The target is a NUDIX domain-containing protein from Streptomyces.

Target sequence: MKERVRAVLITPAHTMLIIRRTVPGRDVYHVLVGGGIEDGDPTPEAALHREIHEEIAGKAHIVRLLGTLADTEREEIQHVYLAEVRTWAFDDRTGSEFTRVDRGTYELVETPLTTPEALAALNLQPPSVLPLIQEVMSEWA

Starting minibinder: SKVFSLKDNPDQMVAFKALLQKLMQKARERRAEAERRTGGTRQGQIDIRFFAREEQIVRQIYDAVDAGDDAAFQAAMALHRQETARWRALQ

Co-folded model of the target and the binder:
Amino acid sequence: MKERVRAVLITPAHTMLIIRRTVPGRDVYHVLVGGGIEDGDPTPEAALHREIHEEIAGKAHIVRLLGTLADTEREEIQHVYLAEVRTWAFDDRTGSEFTRVDRGTYELVETPLTTPEALAALNLQPPSVLPLIQEVMSEWA
Amino acid sequence: SKVFSLKDNPDQMVAFKALLQKLMQKARERRAEAERRTGGTRQGQIDIRFFAREEQIVRQIYDAVDAGDDAAFQAAMALHRQETARWRALQ
């Protein structure tokens, strides 16, 4: 059984940080920051801190677990957390000028969380994360 | 704010139960395969013991999901992670 950790990363401006994927032959989609729990990770939270550091050079405060999602076909479980990001970096020092397209792009974007329709338009993958993010949005109303 | 609970999400509970039944069956199959192919070896006995233990732990996860017991679910998940890491260290 594969375990993954994901973060709904919220900035001080109440925006969300996500990863935009542009892959040839596929519609643009977005994913939450995160990845697989590794044997060296003592907890799921430690894995999430490592992934935030690796993917966006970020530091965050993990607020709570939003939910755990199953993928029966892939035999995977995903733990989705709410996290408040303190610092991050948008730019890749060595490749920022030349990293538009290779085998697909991997780009950090900051998006407002305004309406369920705007959230749905992001084409977040997997779609099962949407209800968890909508719960966060409802707490801000 | 409301904590997302498995007992409040019947579609996720169904998905979890299906996954866990599949994993229990896989642990049984892997144990049986190890018994047939490598049961006479030290590594084969390590694997048999782990796959039998894995089935028991996945059953605990299943029971926690069925009961809607989030604390039991997290504890059993952590146990599975720990036992898997221990087994991999012996490969």

All structures and binding effects here come from computation, not measurement.

## Step 1: Met77→Trp

Problem: Would Met77→Trp, in the binder's third helix, be worth keeping?

Solution: No, predicted binding declines sharply. Methionine nestles against the target's Met1, Glu3 and Ile77, while tryptophan yields no reliable bound structure. Its rigid rings may not fit, and the starting design remains the template.

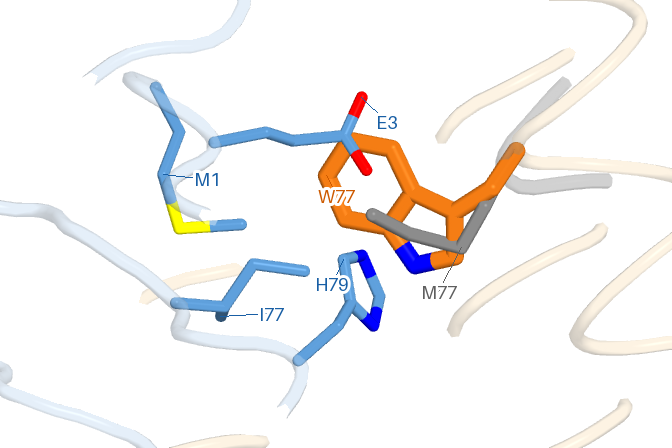
Met77→Trp near target Met1, Glu3, Ile77 and His79, with the old side chain gray, the new one orange and target residues blue. The close-ups each come from a single predicted structure, whose polar contacts are dashed; a bond that most other predictions lack is treated as absent in the text.

## Step 2: Arg88→His

Problem: What happens to binding with Arg88→His, late in helix 3?

Solution: It is predicted to improve. A salt bridge to target Asp39 becomes a hydrogen bond, and binder Ser1 gains contact with target Arg64. The compact ring may suit Asp39's loop better. His88 joins the template.

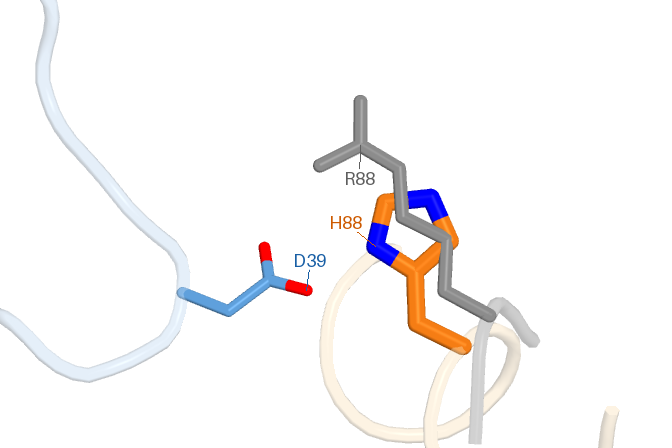
Arg88→His beside target Asp39.

## Step 3: Gln74→Met

Problem: Would the binder bind better or worse after Gln74→Met in helix 3?

Solution: Neither, the prediction is similar. Glutamine skims target Leu65 and Thr68, and methionine skims only Leu65. Gln74 stays.

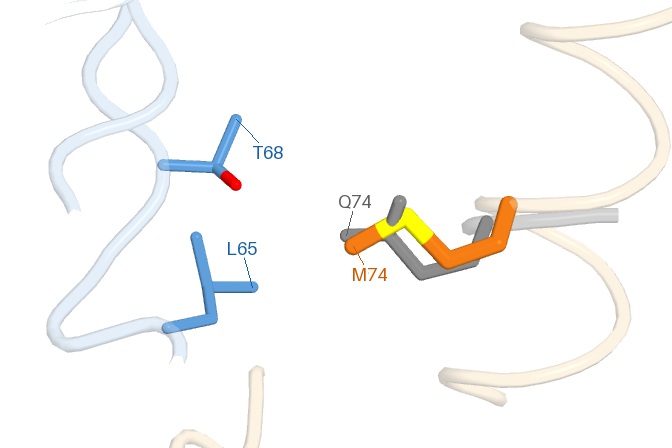
Gln74→Met near target Leu65 and Thr68.

## Step 4: Ala85→Lys

Problem: Is Ala85→Lys, in helix 3, likely to harm binding?

Solution: No, it is predicted to be neutral. Both residues touch target Asp39. Lysine adds a hydrogen bond to its backbone but forms no salt bridge. Ala85 stays.

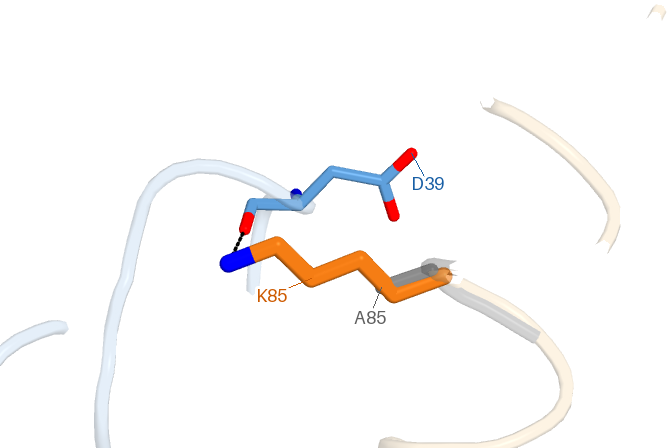
Ala85→Lys beside target Asp39.

## Step 5: Phe4→Trp

Problem: Would you expect Phe4→Trp, in the binder's opening loop, to loosen its hold?

Solution: No, the modelled hold tightens. In the template, phenylalanine lies against target Gly67 and Thr68. Tryptophan also reaches Leu66, probably covering more of this strand with its broader rings. Trp4 is carried forward.

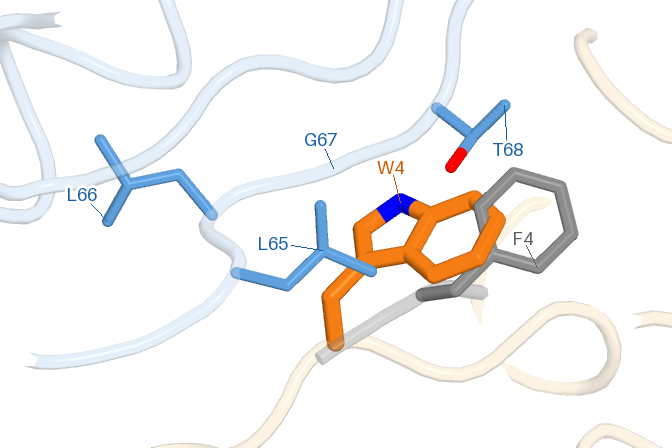
Phe4→Trp along target Leu65 to Thr68.

## Step 6: Met77→Leu

Problem: If Met77→Leu were adopted, would it be worth keeping?

Solution: Not especially; predicted binding barely changes. Leucine only grazes methionine's partners, but binder Glu54 and Ile61 pick up target Met1, perhaps compensating. A modest aliphatic side chain seems acceptable, though Met77 stays.

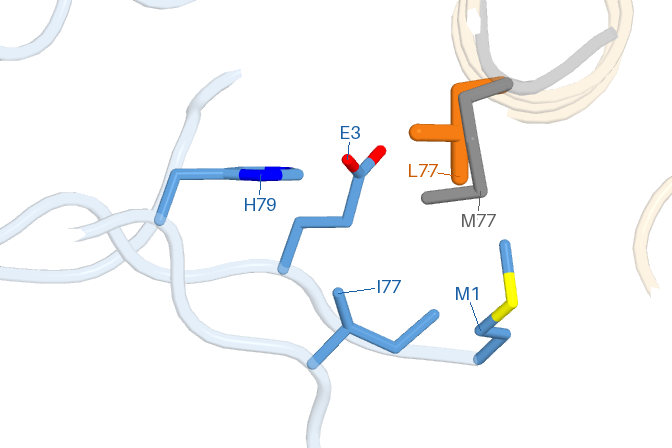
Met77→Leu near target Met1, Glu3, Ile77 and His79.

## Step 7: Ser1→Gln

Problem: What happens if we go with Ser1→Gln at the binder's N-terminus?

Solution: Very little, by the prediction. Serine brushes target Arg64 and Glu139, and glutamine's fuller contact with Arg64 brings no clear benefit. Ser1 stays.

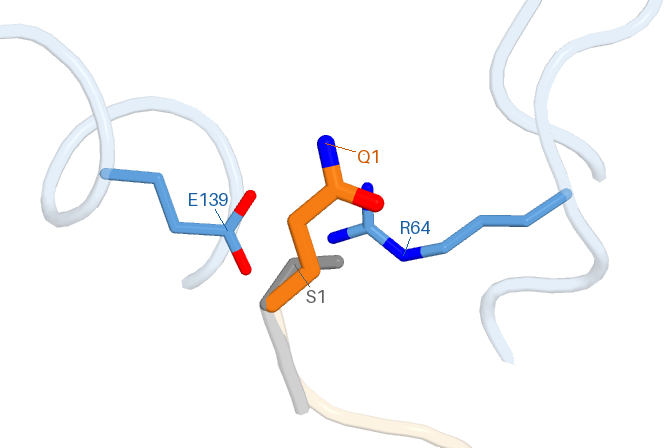
Ser1→Gln near target Arg64 and Glu139.

## Step 8: His80→Met

Problem: Is binding better or worse after His80→Met in helix 3?

Solution: Neither, it is expected to be similar. Both side chains rest against target Met1, suggesting that this contact needs no ring. His80 stays.

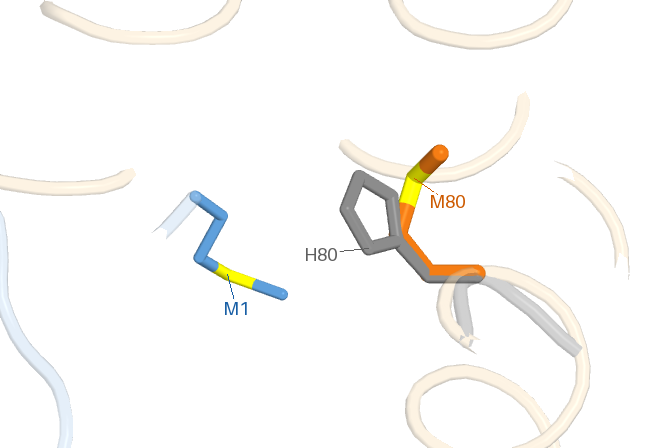
His80→Met beside target Met1.

## Step 9: Arg81→His

Problem: Is Arg81→His, in helix 3, likely to be harmful?

Solution: No, the computed effect is neutral. Arginine forms a salt bridge with target Glu3 and touches Ile37 and Pro44. With histidine the binder sits differently, hydrogen bonding to the backbone of target Trp88, so the two residues are not doing the same job. Arg81 stays.

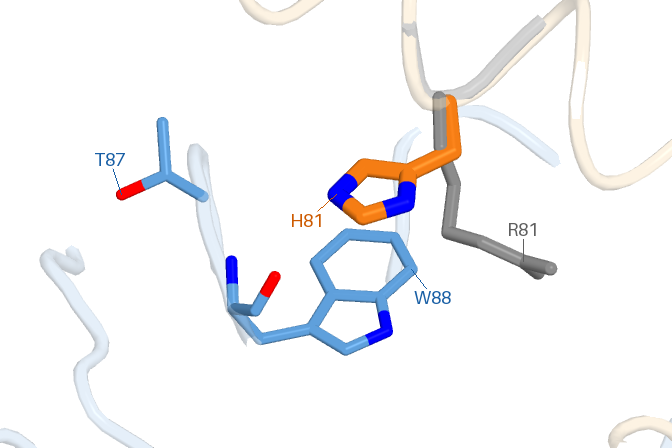
Arg81→His near target Thr87 and Trp88, with the old binder laid onto the new pose.

## Step 10: Gln12→Leu

Problem: Would you expect Gln12→Leu, in helix 1, to loosen the hold?

Solution: Yes, the predicted hold loosens. Glutamine touches target Leu69 and hydrogen bonds to the backbone of Ala70. Leucine's side chain cannot make that bond and meets target Ser128 instead, while binder Trp4 loses its strand contacts. Gln12 stays, apparently an anchor for this end.

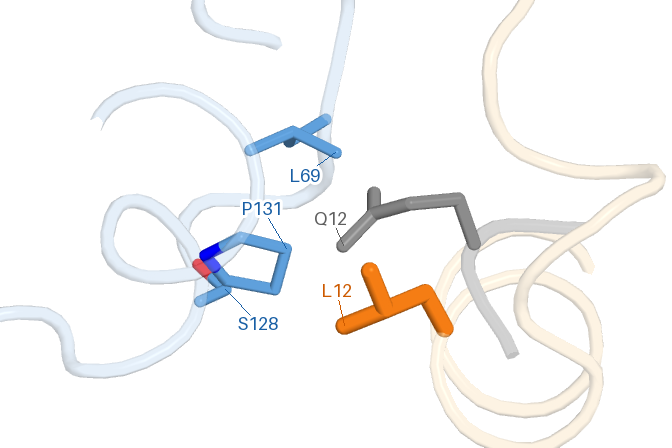
Gln12→Leu near target Leu69, Ser128 and Pro131, with the old binder laid onto the new pose.

## Step 11: Met77→Arg

Problem: Would Met77→Arg be worth adopting?

Solution: No, predicted binding falls steeply. Arginine keeps contact with target Ile77 and forms a salt bridge with Glu3, but both it and binder His80 lose target Met1. Binder Lys26 and Arg81 also shed contacts. A long, charged side chain seems to disturb more than it repays.

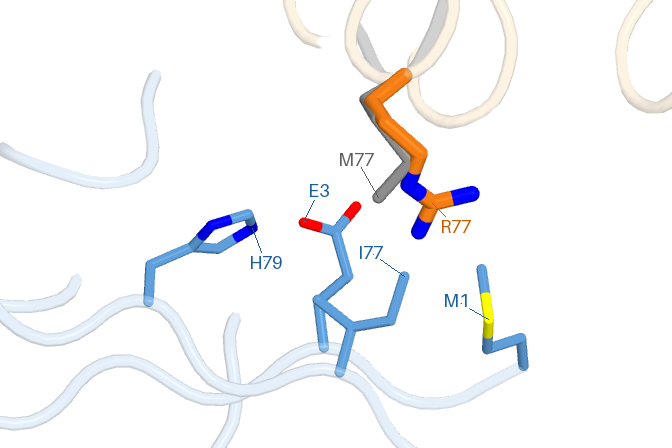
Met77→Arg near target Met1, Glu3, Ile77 and His79.

## Step 12: Met77→Tyr

Problem: What happens to binding with Met77→Tyr?

Solution: It is predicted to get much weaker. Methionine's fit against target Met1, Glu3 and Ile77 gives way to a complex that cannot be modelled reliably. As with tryptophan, aromatic bulk is a plausible cause.

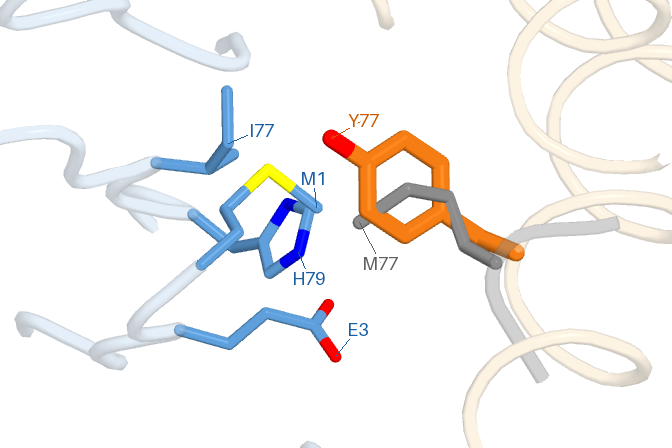
Met77→Tyr near target Met1, Glu3, Ile77 and His79.

## Step 13: Phe16→Ser

Problem: Would the binder do better or worse after Phe16→Ser in helix 1?

Solution: Far worse, according to the prediction. Phenylalanine spans target Thr68, Leu69, Ala70 and Ile77, whereas serine hardly reaches Ala70. Binder Leu19 and Lys22 also lose target Thr72. Removing the ring probably hollows out a central hydrophobic contact.

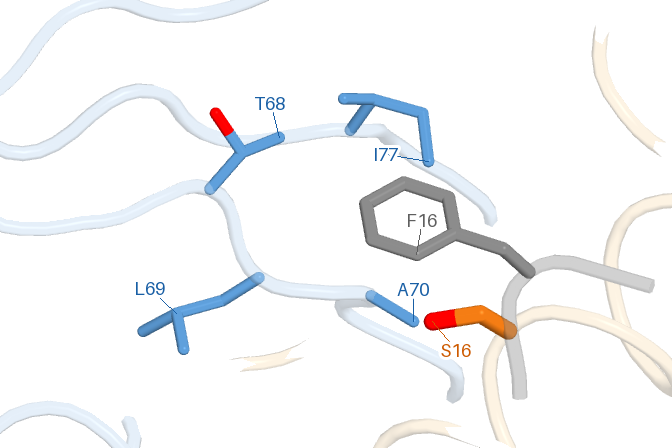
Phe16→Ser facing target Thr68, Leu69, Ala70 and Ile77.

## Step 14: Arg81→Phe

Problem: Is Arg81→Phe likely to hurt binding?

Solution: Yes, the predicted harm is large. Phenylalanine meets target Ile37 and Pro42 to Pro44 but gives up Glu3. The binder shifts, and helix 1 loses contacts with target Thr72 and Glu75. Histidine dropped the salt bridge without penalty, so that loss alone is unlikely to explain this.

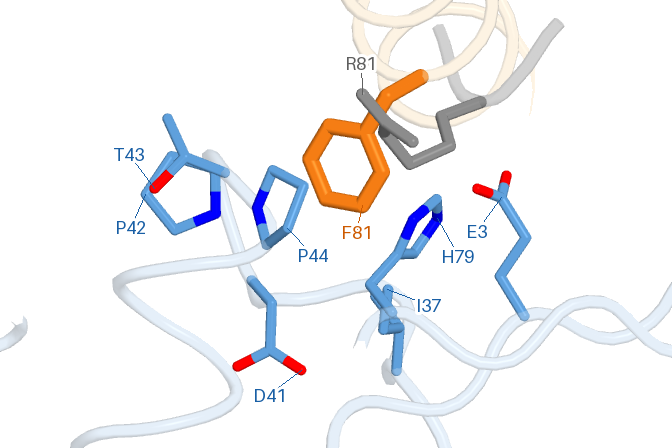
Arg81→Phe near target Glu3, Ile37 and Asp41 to Pro44.

## Step 15: Ile61→Tyr

Problem: Would Ile61→Tyr, in helix 2, loosen the binder's hold?

Solution: Yes, it is predicted to loosen. Isoleucine just brushes target Met1, while tyrosine engages Met1 and Ile77 and hydrogen bonds to Glu3. However, the binder shifts, and its Trp4 and Gln12 lose strand contacts, which may outweigh the local gain.

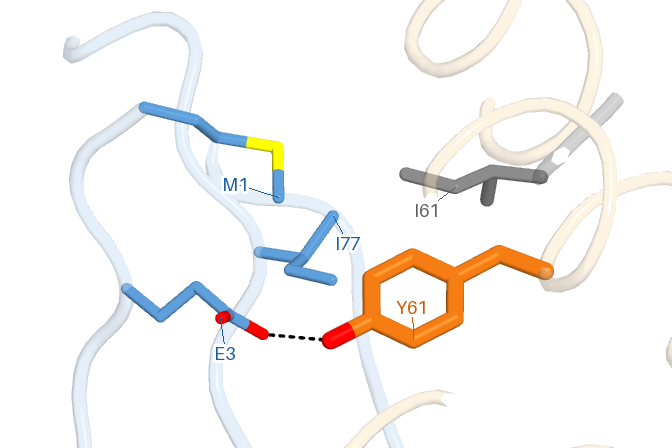
Ile61→Tyr near target Met1, Glu3 and Ile77.

## Step 16: Gln74→Tyr

Problem: If Gln74→Tyr were adopted, would it be worth keeping?

Solution: Yes, predicted binding improves. Tyrosine settles against target Leu65 and Thr68, which glutamine only skims, and hydrogen bonds to Thr68. Other contacts rearrange too, but a ring with a polar tip seems well matched to this mixed nonpolar and polar patch. Tyr74 enters the template.

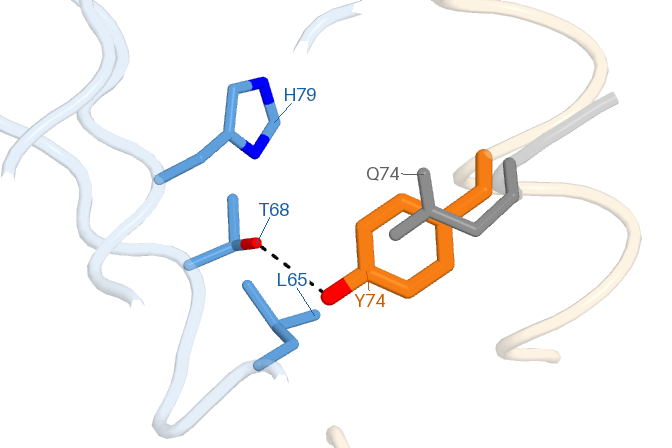
Gln74→Tyr near target Leu65, Thr68 and His79.

## Step 17: Tyr74→His

Problem: What happens if we go with Tyr74→His?

Solution: Predicted binding gets weaker. Histidine makes only glancing contact with target Leu65 and Thr68 and loses the hydrogen bond. Its smaller ring apparently lacks the reach, so Tyr74 stays.

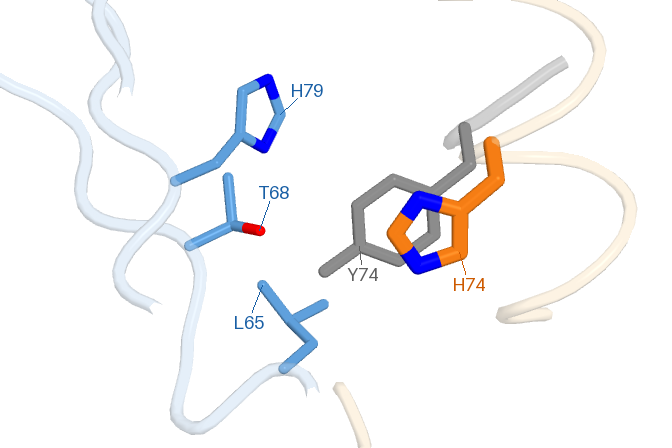
Tyr74→His near target Leu65, Thr68 and His79.

## Step 18: Gln12→Arg

Problem: Would the binder bind better or worse after Gln12→Arg?

Solution: Much worse, the prediction says. No dependable bound arrangement emerges, so contacts cannot show why. Arginine may be too long to reproduce glutamine's bond to the backbone of target Ala70.

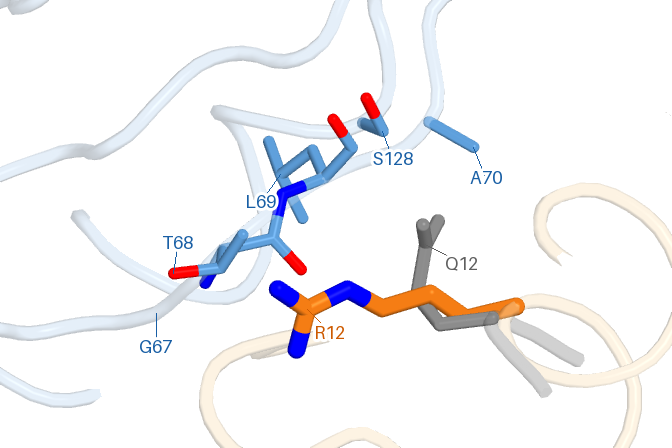
Gln12→Arg near target Gly67 to Ala70 and Ser128, with the variant laid onto the template's pose.

## What this target wants

The best design carries Phe4→Trp, Gln74→Tyr and Arg88→His, and is predicted to bind far better than the start.

Final sequence: SKVWSLKDNPDQMVAFKALLQKLMQKARERRAEAERRTGGTRQGQIDIRFFAREEQIVRQIYDAVDAGDDAAFYAAMALHRQETARWHALQ

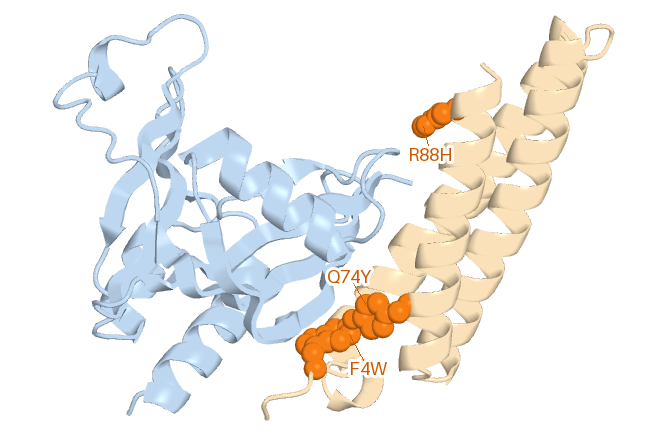
The final complex, with the target pale blue, the binder pale orange and side chains that differ from the start as orange spheres.

The predictions favor aromatic cover along the target strand from Leu65 to Ala70, supplied by binder Trp4, Phe16 and Tyr74, with Gln12 hydrogen bonding to the strand's backbone. Binder position 77 prefers a medium aliphatic residue, methionine or leucine, while position 80 accepts histidine or methionine. The target's acidic residues are met by polar partners: binder Arg81 for Glu3 and binder His88 for Asp39.

In the binder, the predictions argue against large aromatics or arginine at 77, serine at 16, leucine or arginine at 12, phenylalanine at 81 and tyrosine at 61. Extra contacts at positions 1 and 85 change little, and a new hydrogen bond or salt bridge can come with weaker predicted binding when established contacts are lost along the way.